A nanobody against a bacterial nucleotidyltransferase domain

A loop of aspartates, alanines and proline gives a binder little to grip: its nonpolar side chains are small, and its carboxylates are costly to bury without a partner. Such a loop, beside a stretch bearing arginines, formed the site on this target, a nucleotidyltransferase domain-containing protein from Alphaproteobacteria. Every structure and every judgment of binding here came from computation, not measurement.

The target sequence: MTTGSVPPELLDAIVEYFRPLRVILFGSAARGDAGPDSDIDLLVILDDAAPPEKLTLAAGYHSRRSYHRATDVIPCRETVFRRKSRIVGTLAYTAAREGRVVYERR

The starting nanobody: QVQLQESGGGLVQPGGSLRLSCAASGSISSYIALGWYRQPPGKQREWVATIANSDSTLYADSVKGRFAISRDNAKNTVYLQMNDLKPEDTAVYYCNAHDDYGQSWGQGTQVTVSS

This is the structural model for those sequences.
């Protein structure tokens, strides 16, 4: 069960809106440190061809507006993720080391 | 900033085809994404298709399977092949280039699909 830490309705909304390559859960939920009120942190990996509109913070908020719990949804192009995952201090680095893939496009 | 100039628009009957071209003032291989948008009469500009530097492509659902985006780096040109055209494809079509600093737009070319 790849979605055990992510509510299915949230993941479905993100996948429908973004049509991503992958969704990576990171932060306390991915480490198993999450309490009942912990935030859900998601990095949404998009095809490099994704239009610029899908890469904004507004797009992240829009994708989850029917879901009411505190959630960070952060879109990122695949090439940017690949580059930044090698840079200590970035969200991509944290997600690559401690994250768990909860969705992957076939 | 690159300068973009579209061409190839015109009047076409439903079911017909057109190929739009977008000439760039500089090398297109350095852009993160190159794309086409359109503005139908009385509506906001909408995304149509994008091609990445990796040659990966994405399309709006309304044109998927009918339109094909491509590029020729040697000619600094981006193309949109439009097949099986429908009246709802009538719009001004804009070429777009995106990098880390923003977006560049062309002037637009009119496509009209009518009997």
């Amino acid at each position: 069960m790849t979605t055990g830490s992510v509510p299915p309705e949230l993941l479905d909304a993100i996948v429908e809106y973004f049509r991503p390559l992958r969704v990576i859960l990171f932060g306390s939920a991915a480490r198993g440190d999450a309490g009942p009120d912990s935030d859900i942190d998601l990095l949404v990996i998009l095809d490099d061809a994704a239009p610029p509109e899908k890469l904004t913070l507004a797009a992240g908020y829009h994708s989850r507006r029917s879901y009411h719990r505190a959630t960070d949804v952060i879109p990122c192009r695949e090439t940017v993720f690949r580059r930044k995952s090698r840079i200590v201090g970035t969200l991509a680095y944290t997600a690559a080391r401690e994250g768990r893939v909860v969705y992957e496009r076939r | 900033q690159v300068q973009l100039q579209e061409s190839g628009g015109g009047l076409v009957q439903p079911g017909g085809s057109l190929r739009l071209s977008c000439a760039a003032s500089g090398s297109i291989s350095s852009y993160i994404a190159l794309g086409w948008y359109r503005q139908p009469p009385g509506k906001q500009r909408e995304w149509v298709a994008t091609i990445a530097n990796s040659d990966s492509t994405l399309y709006a659902d309304s044109v998927k399977g009918r339109f094909a985006i491509s590029r020729d780096n040697a000619k600094n040109t981006v193309y949109l092949q439009m097949n099986d055209l429908k009246p709802e494809d009538t719009a001004v079509y804009y070429c777009n280039a995106h990098d880390d600093y923003g977006q560049s737009w062309g002037q637009g070319t009119q496509v009209t699909v009518s009997s």

Numbering is sequential along each chain and follows no antibody scheme. In the starting model, the nanobody's CDR2 lay along target Asp47 to Ala50, its framework residues Trp47 and Tyr37 met target Pro51 and Glu53, and CDR1 and CDR3 reached target Arg77 and Pro52, respectively.

The first variant, p.Leu58Glu, replaced a CDR2 leucine that rested against target Asp47, Ala49 and Ala50. It ranked better and became the working design. Glu58 lay against target Ala49 and Pro51. Elsewhere, binder Ile32 traded target Arg77 for Thr79, binder Trp47 gained target Pro52 as binder His98 lost it, and binder Tyr37 lost its hydrogen bond to target Glu53. Glutamate may suit a partly exposed position, offering methylenes to the target and charge to water, though the wider rearrangement obscured the cause.

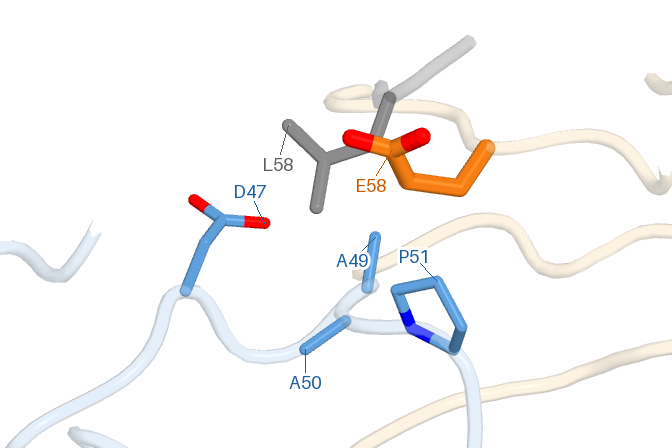
The change p.Leu58Glu, with the old side chain in gray, the new one in orange, and target Asp47, Ala49, Ala50 and Pro51 in blue. The close-ups each come from a single predicted structure, whose polar contacts are dashed; a bond that most other predictions lack is treated as absent in the text.

Next, p.Ile32Asn in CDR1 was paired with p.Ser56Ile in CDR2. Ile32 had touched target Asp48 and Thr79, and Ser56 had hydrogen-bonded to target Asp47. The pair ranked far worse, and the complex could not be modelled reliably. Losing either nonpolar contact or the hydrogen bond could have been responsible.

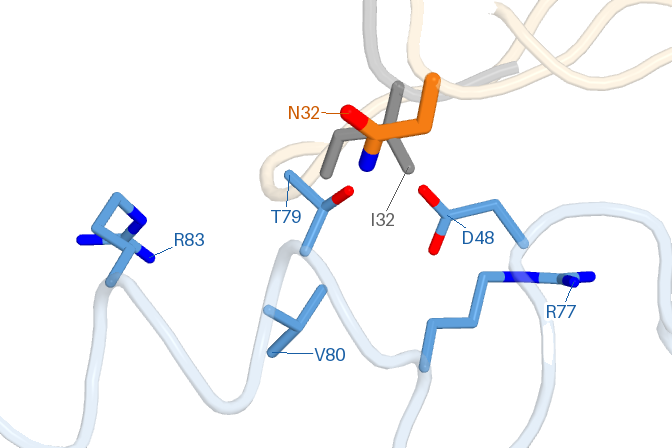
The change p.Ile32Asn, with target Asp48, Arg77, Thr79, Val80 and Arg83.

In CDR1, p.Ala33Pro altered a residue that only grazed target Asp48 and Arg77. It was predicted to weaken binding greatly and gave no dependable pose. Proline removes a backbone amide hydrogen and restricts the chain, so it may have distorted the base of the loop.

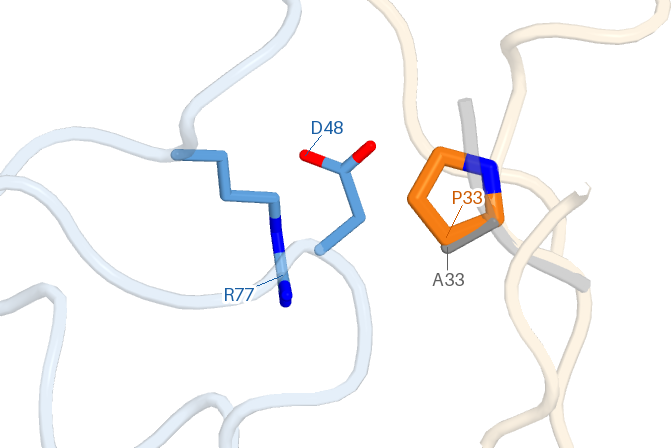
The change p.Ala33Pro, with target Asp48 and Arg77.

With p.Ile32Leu, the side chain against target Asp48 and Thr79 was exchanged for its isomer. This was a far poorer predicted binder, with no trustworthy placement. Since size and hydrophobicity hardly changed, isoleucine's branching near the backbone probably mattered.

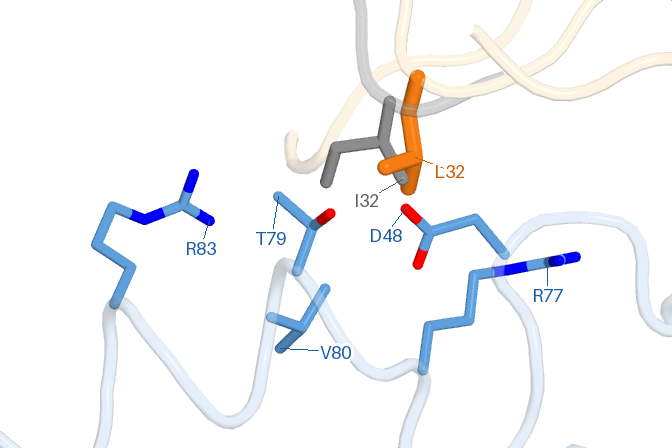
The change p.Ile32Leu, with target Asp48, Arg77, Thr79, Val80 and Arg83.

Another variant combined p.Ala52Ser in CDR2 with p.His98Asp in CDR3. Ala52 had sat against target Asp48 and Ala49, and His98 against target Arg77. The combination ranked far worse and left no reliable interface to inspect. A hydroxyl might be awkward in the alanine's close quarters, but this variant could not separate the two changes.

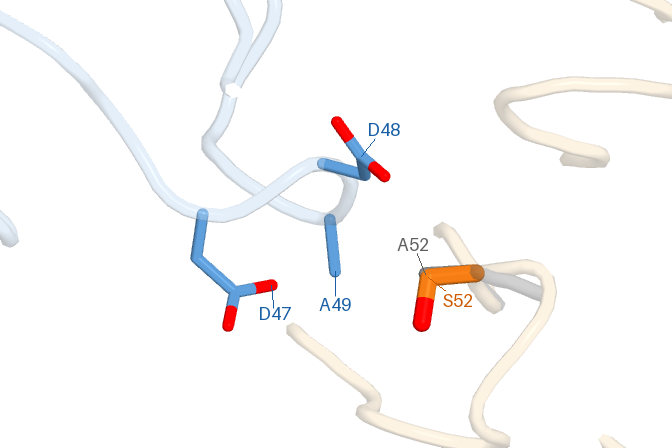
The change p.Ala52Ser, with target Asp47, Asp48 and Ala49.

The change p.Thr57Val swapped a hydroxyl for a methyl on a CDR2 residue that brushed target Ala49. Predicted binding was essentially unchanged, and threonine stayed. Valine made the same glancing contact, suggesting that the hydroxyl contributed little.

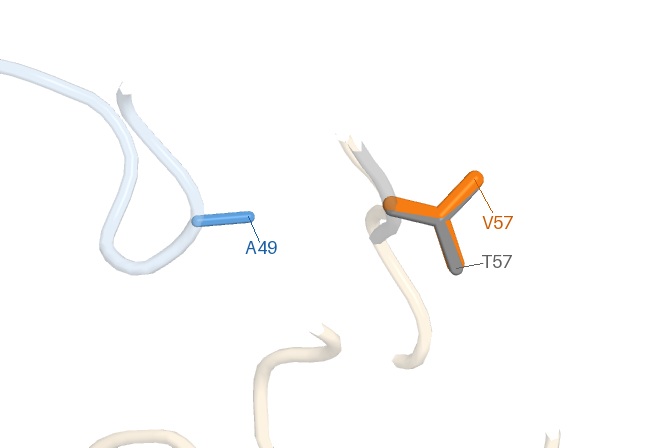
The change p.Thr57Val beside target Ala49.

At the neighboring position, p.Glu58Val replaced the glutamate lying against target Ala49 and Pro51. The variant was predicted to bind more weakly. Valine touched the same residues, so the contacts did not explain the loss, although a preference for a flexible, polar side chain would fit both this result and the leucine's.

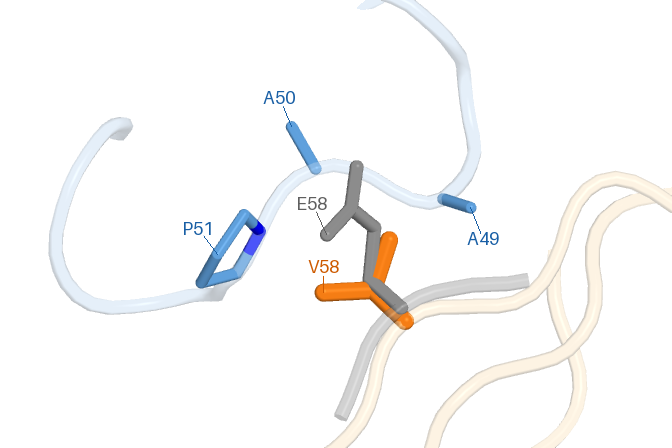
The change p.Glu58Val, with target Ala49, Ala50 and Pro51.

Then p.Ser56Glu changed the serine that hydrogen-bonded to target Asp47. It was expected to reduce affinity sharply, and no convincing complex emerged. A likely reason was that a small hydrogen-bond donor had given way to a longer, negative side chain facing another carboxylate.

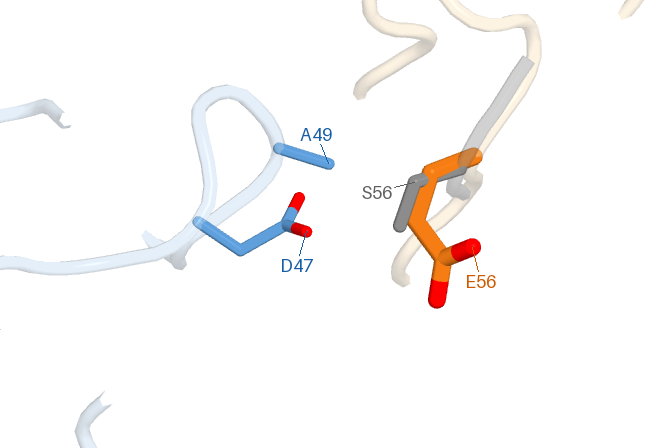
The change p.Ser56Glu, with target Asp47 and Ala49.

The same partner of target Asp47 became glycine in p.Ser56Gly. This variant ranked worse. Gly56 only skimmed target Ala49, and the hydrogen bond was gone. With no bulk or charge added, the result pointed to the value of the hydroxyl, though extra backbone flexibility may also have contributed.

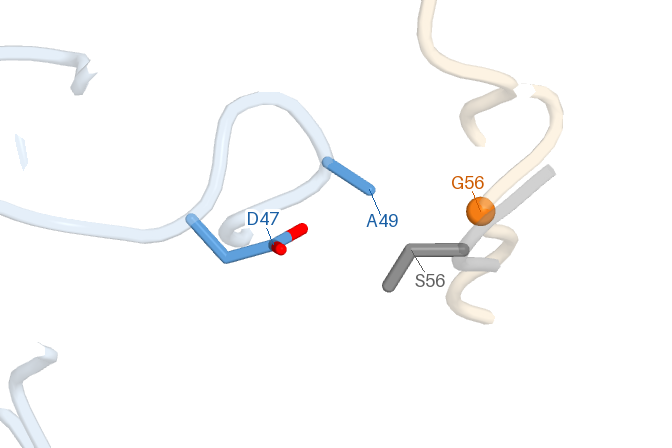
The change p.Ser56Gly, with target Asp47 and Ala49.

In p.Ala52Ile, a larger hydrophobic group replaced the methyl against target Asp48 and Ala49. Predicted binding fell steeply, and the nanobody could not be placed with confidence. CDR2 probably approached the target loop too closely here to admit isoleucine.

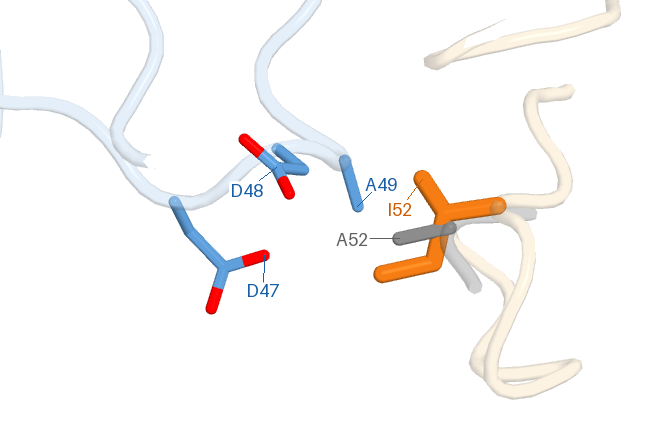
The change p.Ala52Ile, with target Asp47, Asp48 and Ala49.

Nearby in CDR2, p.Thr50Tyr enlarged a residue that touched target Ala49. The variant was predicted to bind more tightly, and Tyr50 joined Glu58 in the working design. Tyrosine kept the alanine contact and also reached target Pro52. Aromatic rings pair well with proline rings, which plausibly accounted for the gain.

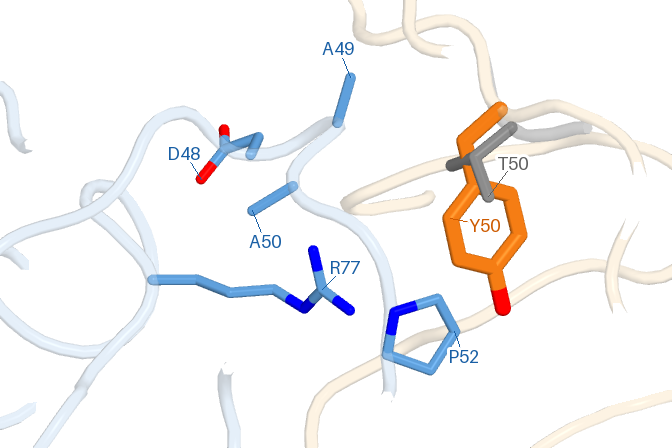
The change p.Thr50Tyr, with target Asp48, Ala49, Ala50, Pro52 and Arg77.

That tyrosine, spanning target Ala49 and Pro52, was exchanged for another aromatic in p.Tyr50His. The result was a poorer predicted binder. His50 retained only target Ala49. Binder Ile32, Trp47 and Glu58 lost target Thr79, Pro52 and Pro51, respectively, and Glu58 came near the like charge of target Asp47. Binder Tyr37 regained contact and a hydrogen bond with target Glu53, evidently without compensating. The smaller, more polar ring seemed unable to support the same fit.

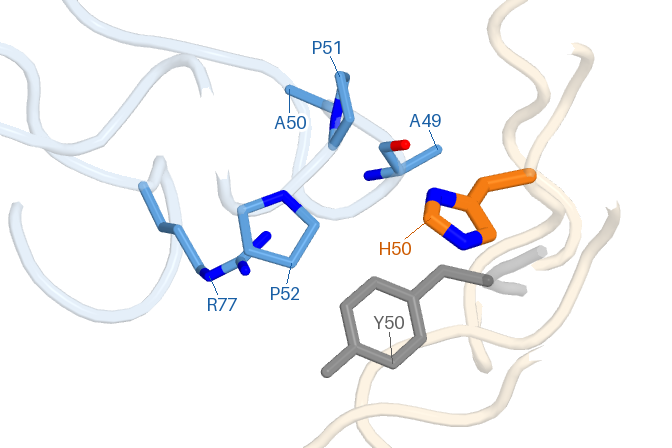
The change p.Tyr50His, with target Ala49, Ala50, Pro51, Pro52 and Arg77.

With Tyr50 retained, p.Ala52Leu replaced the alanine against target Asp48 and Ala49. It ranked far worse and yielded no credible pose. Leucine fared like isoleucine despite branching farther out, which suggested that volume was the obstacle.

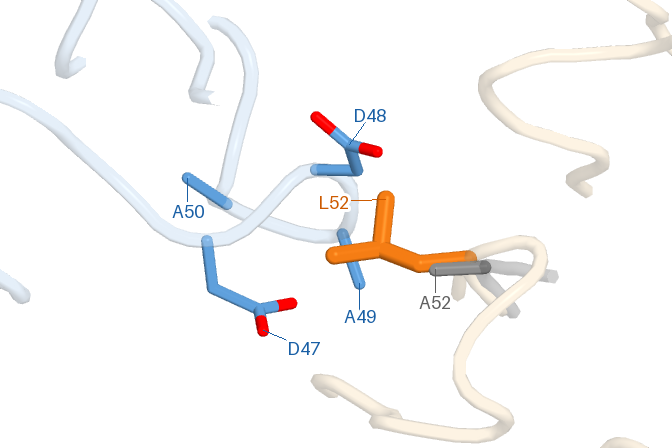
The change p.Ala52Leu, laid onto the earlier design's pose, with target Asp47, Asp48, Ala49 and Ala50.

The change p.Ser56Val put a branched, nonpolar residue where serine had hydrogen-bonded to target Asp47. It was predicted to weaken binding. Valine still touched the aspartate but had no donor to offer, and presumably screened the carboxylate from water without repaying the cost.

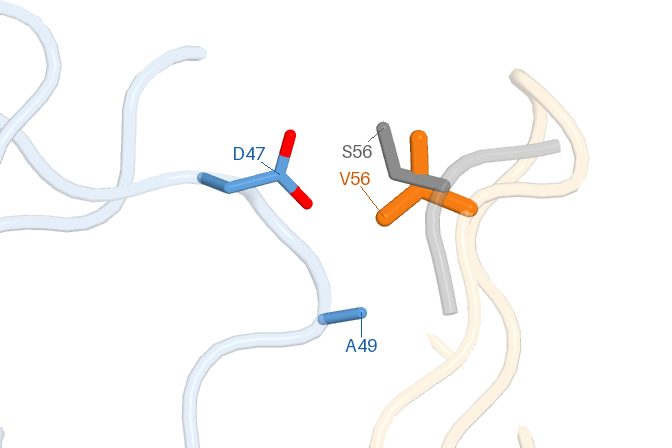
The change p.Ser56Val, with target Asp47 and Ala49.

A double variant joined p.Ile32Leu, at the contact with target Asp48 and Thr79, to p.Ala52Pro, at the contact with target Asp48 and Ala49. It was a much poorer predicted binder, with no well-defined docking. Leucine alone had caused a large loss in the previous working design, so the proline's own effect remained unknown.

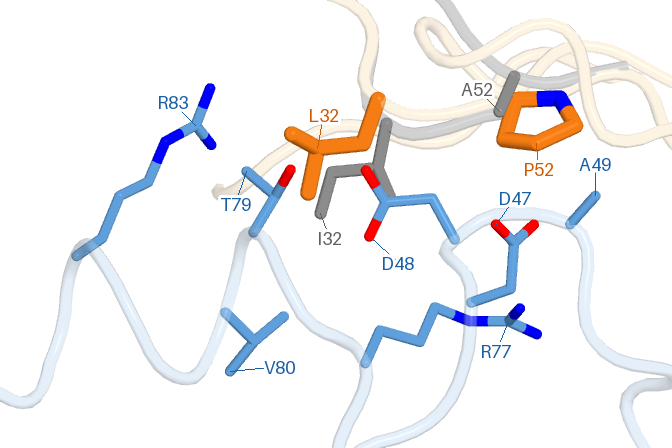
The changes p.Ile32Leu and p.Ala52Pro, laid onto the earlier design's pose, with target Asp47, Asp48, Ala49, Arg77, Thr79, Val80 and Arg83.

In CDR3, p.His98Asp came together with p.Gly102Lys. His98 by now made only slight contact with target Arg77, and Gly102 had no consistent partner. The pair was expected to enhance affinity, and both changes were kept. Asp98 formed a salt bridge with target Arg77, while Lys102 made no lasting target contact. Binder Ile32 gained target Arg83, and binder Asp100 exchanged its salt bridge to that arginine for contact with target Val80. The new charge pair was the likeliest explanation, though neither change was tested alone. The earlier loss with Asp98 may therefore have reflected the accompanying Ser52, or the absence of Tyr50.

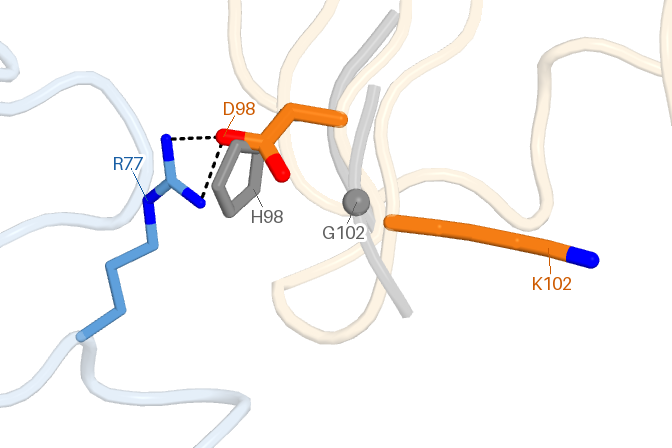
The changes p.His98Asp and p.Gly102Lys, with target Arg77.

The best design overall carried p.Thr50Tyr, p.Leu58Glu, p.His98Asp and p.Gly102Lys. It ranked far better than the starting nanobody, and its interface was predicted with moderate confidence.

Its sequence: QVQLQESGGGLVQPGGSLRLSCAASGSISSYIALGWYRQPPGKQREWVAYIANSDSTEYADSVKGRFAISRDNAKNTVYLQMNDLKPEDTAVYYCNADDDYKQSWGQGTQVTVSS

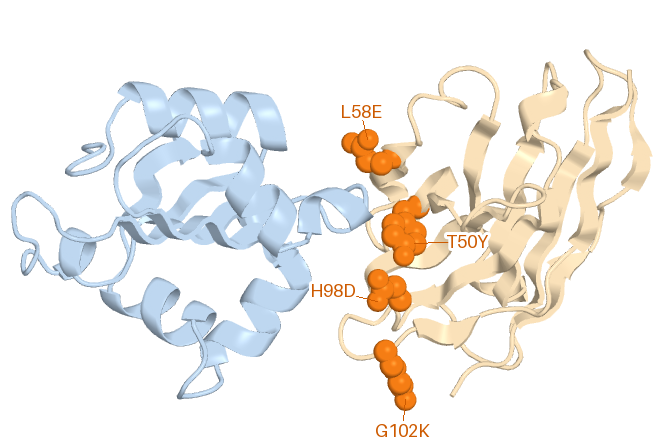
The whole final complex, with the target in pale blue, the binder in pale orange, and side chains that differ from the start as orange spheres.

Along the target's acidic loop and prolines, the predictions favored a binder with a small hydrogen-bond donor, Ser56, facing target Asp47, and a minimal side chain, Ala52, against target Asp48 and Ala49. They favored a large aromatic, Tyr50, reaching target Pro52 alongside framework Trp47, and glutamate over leucine or valine at binder position 58. On the basic side of the site, the preferred design set Ile32 against target Asp48, Arg77, Thr79 and Arg83, while the acidic CDR3 residues Asp98, Asp99 and Asp100 met target Arg77, Arg83 and Val80, respectively. In the binder, the predictions argued against bulk at 52, an acidic or nonpolar residue or glycine at 56, histidine at 50, proline at 33, and even a change as mild as leucine at 32.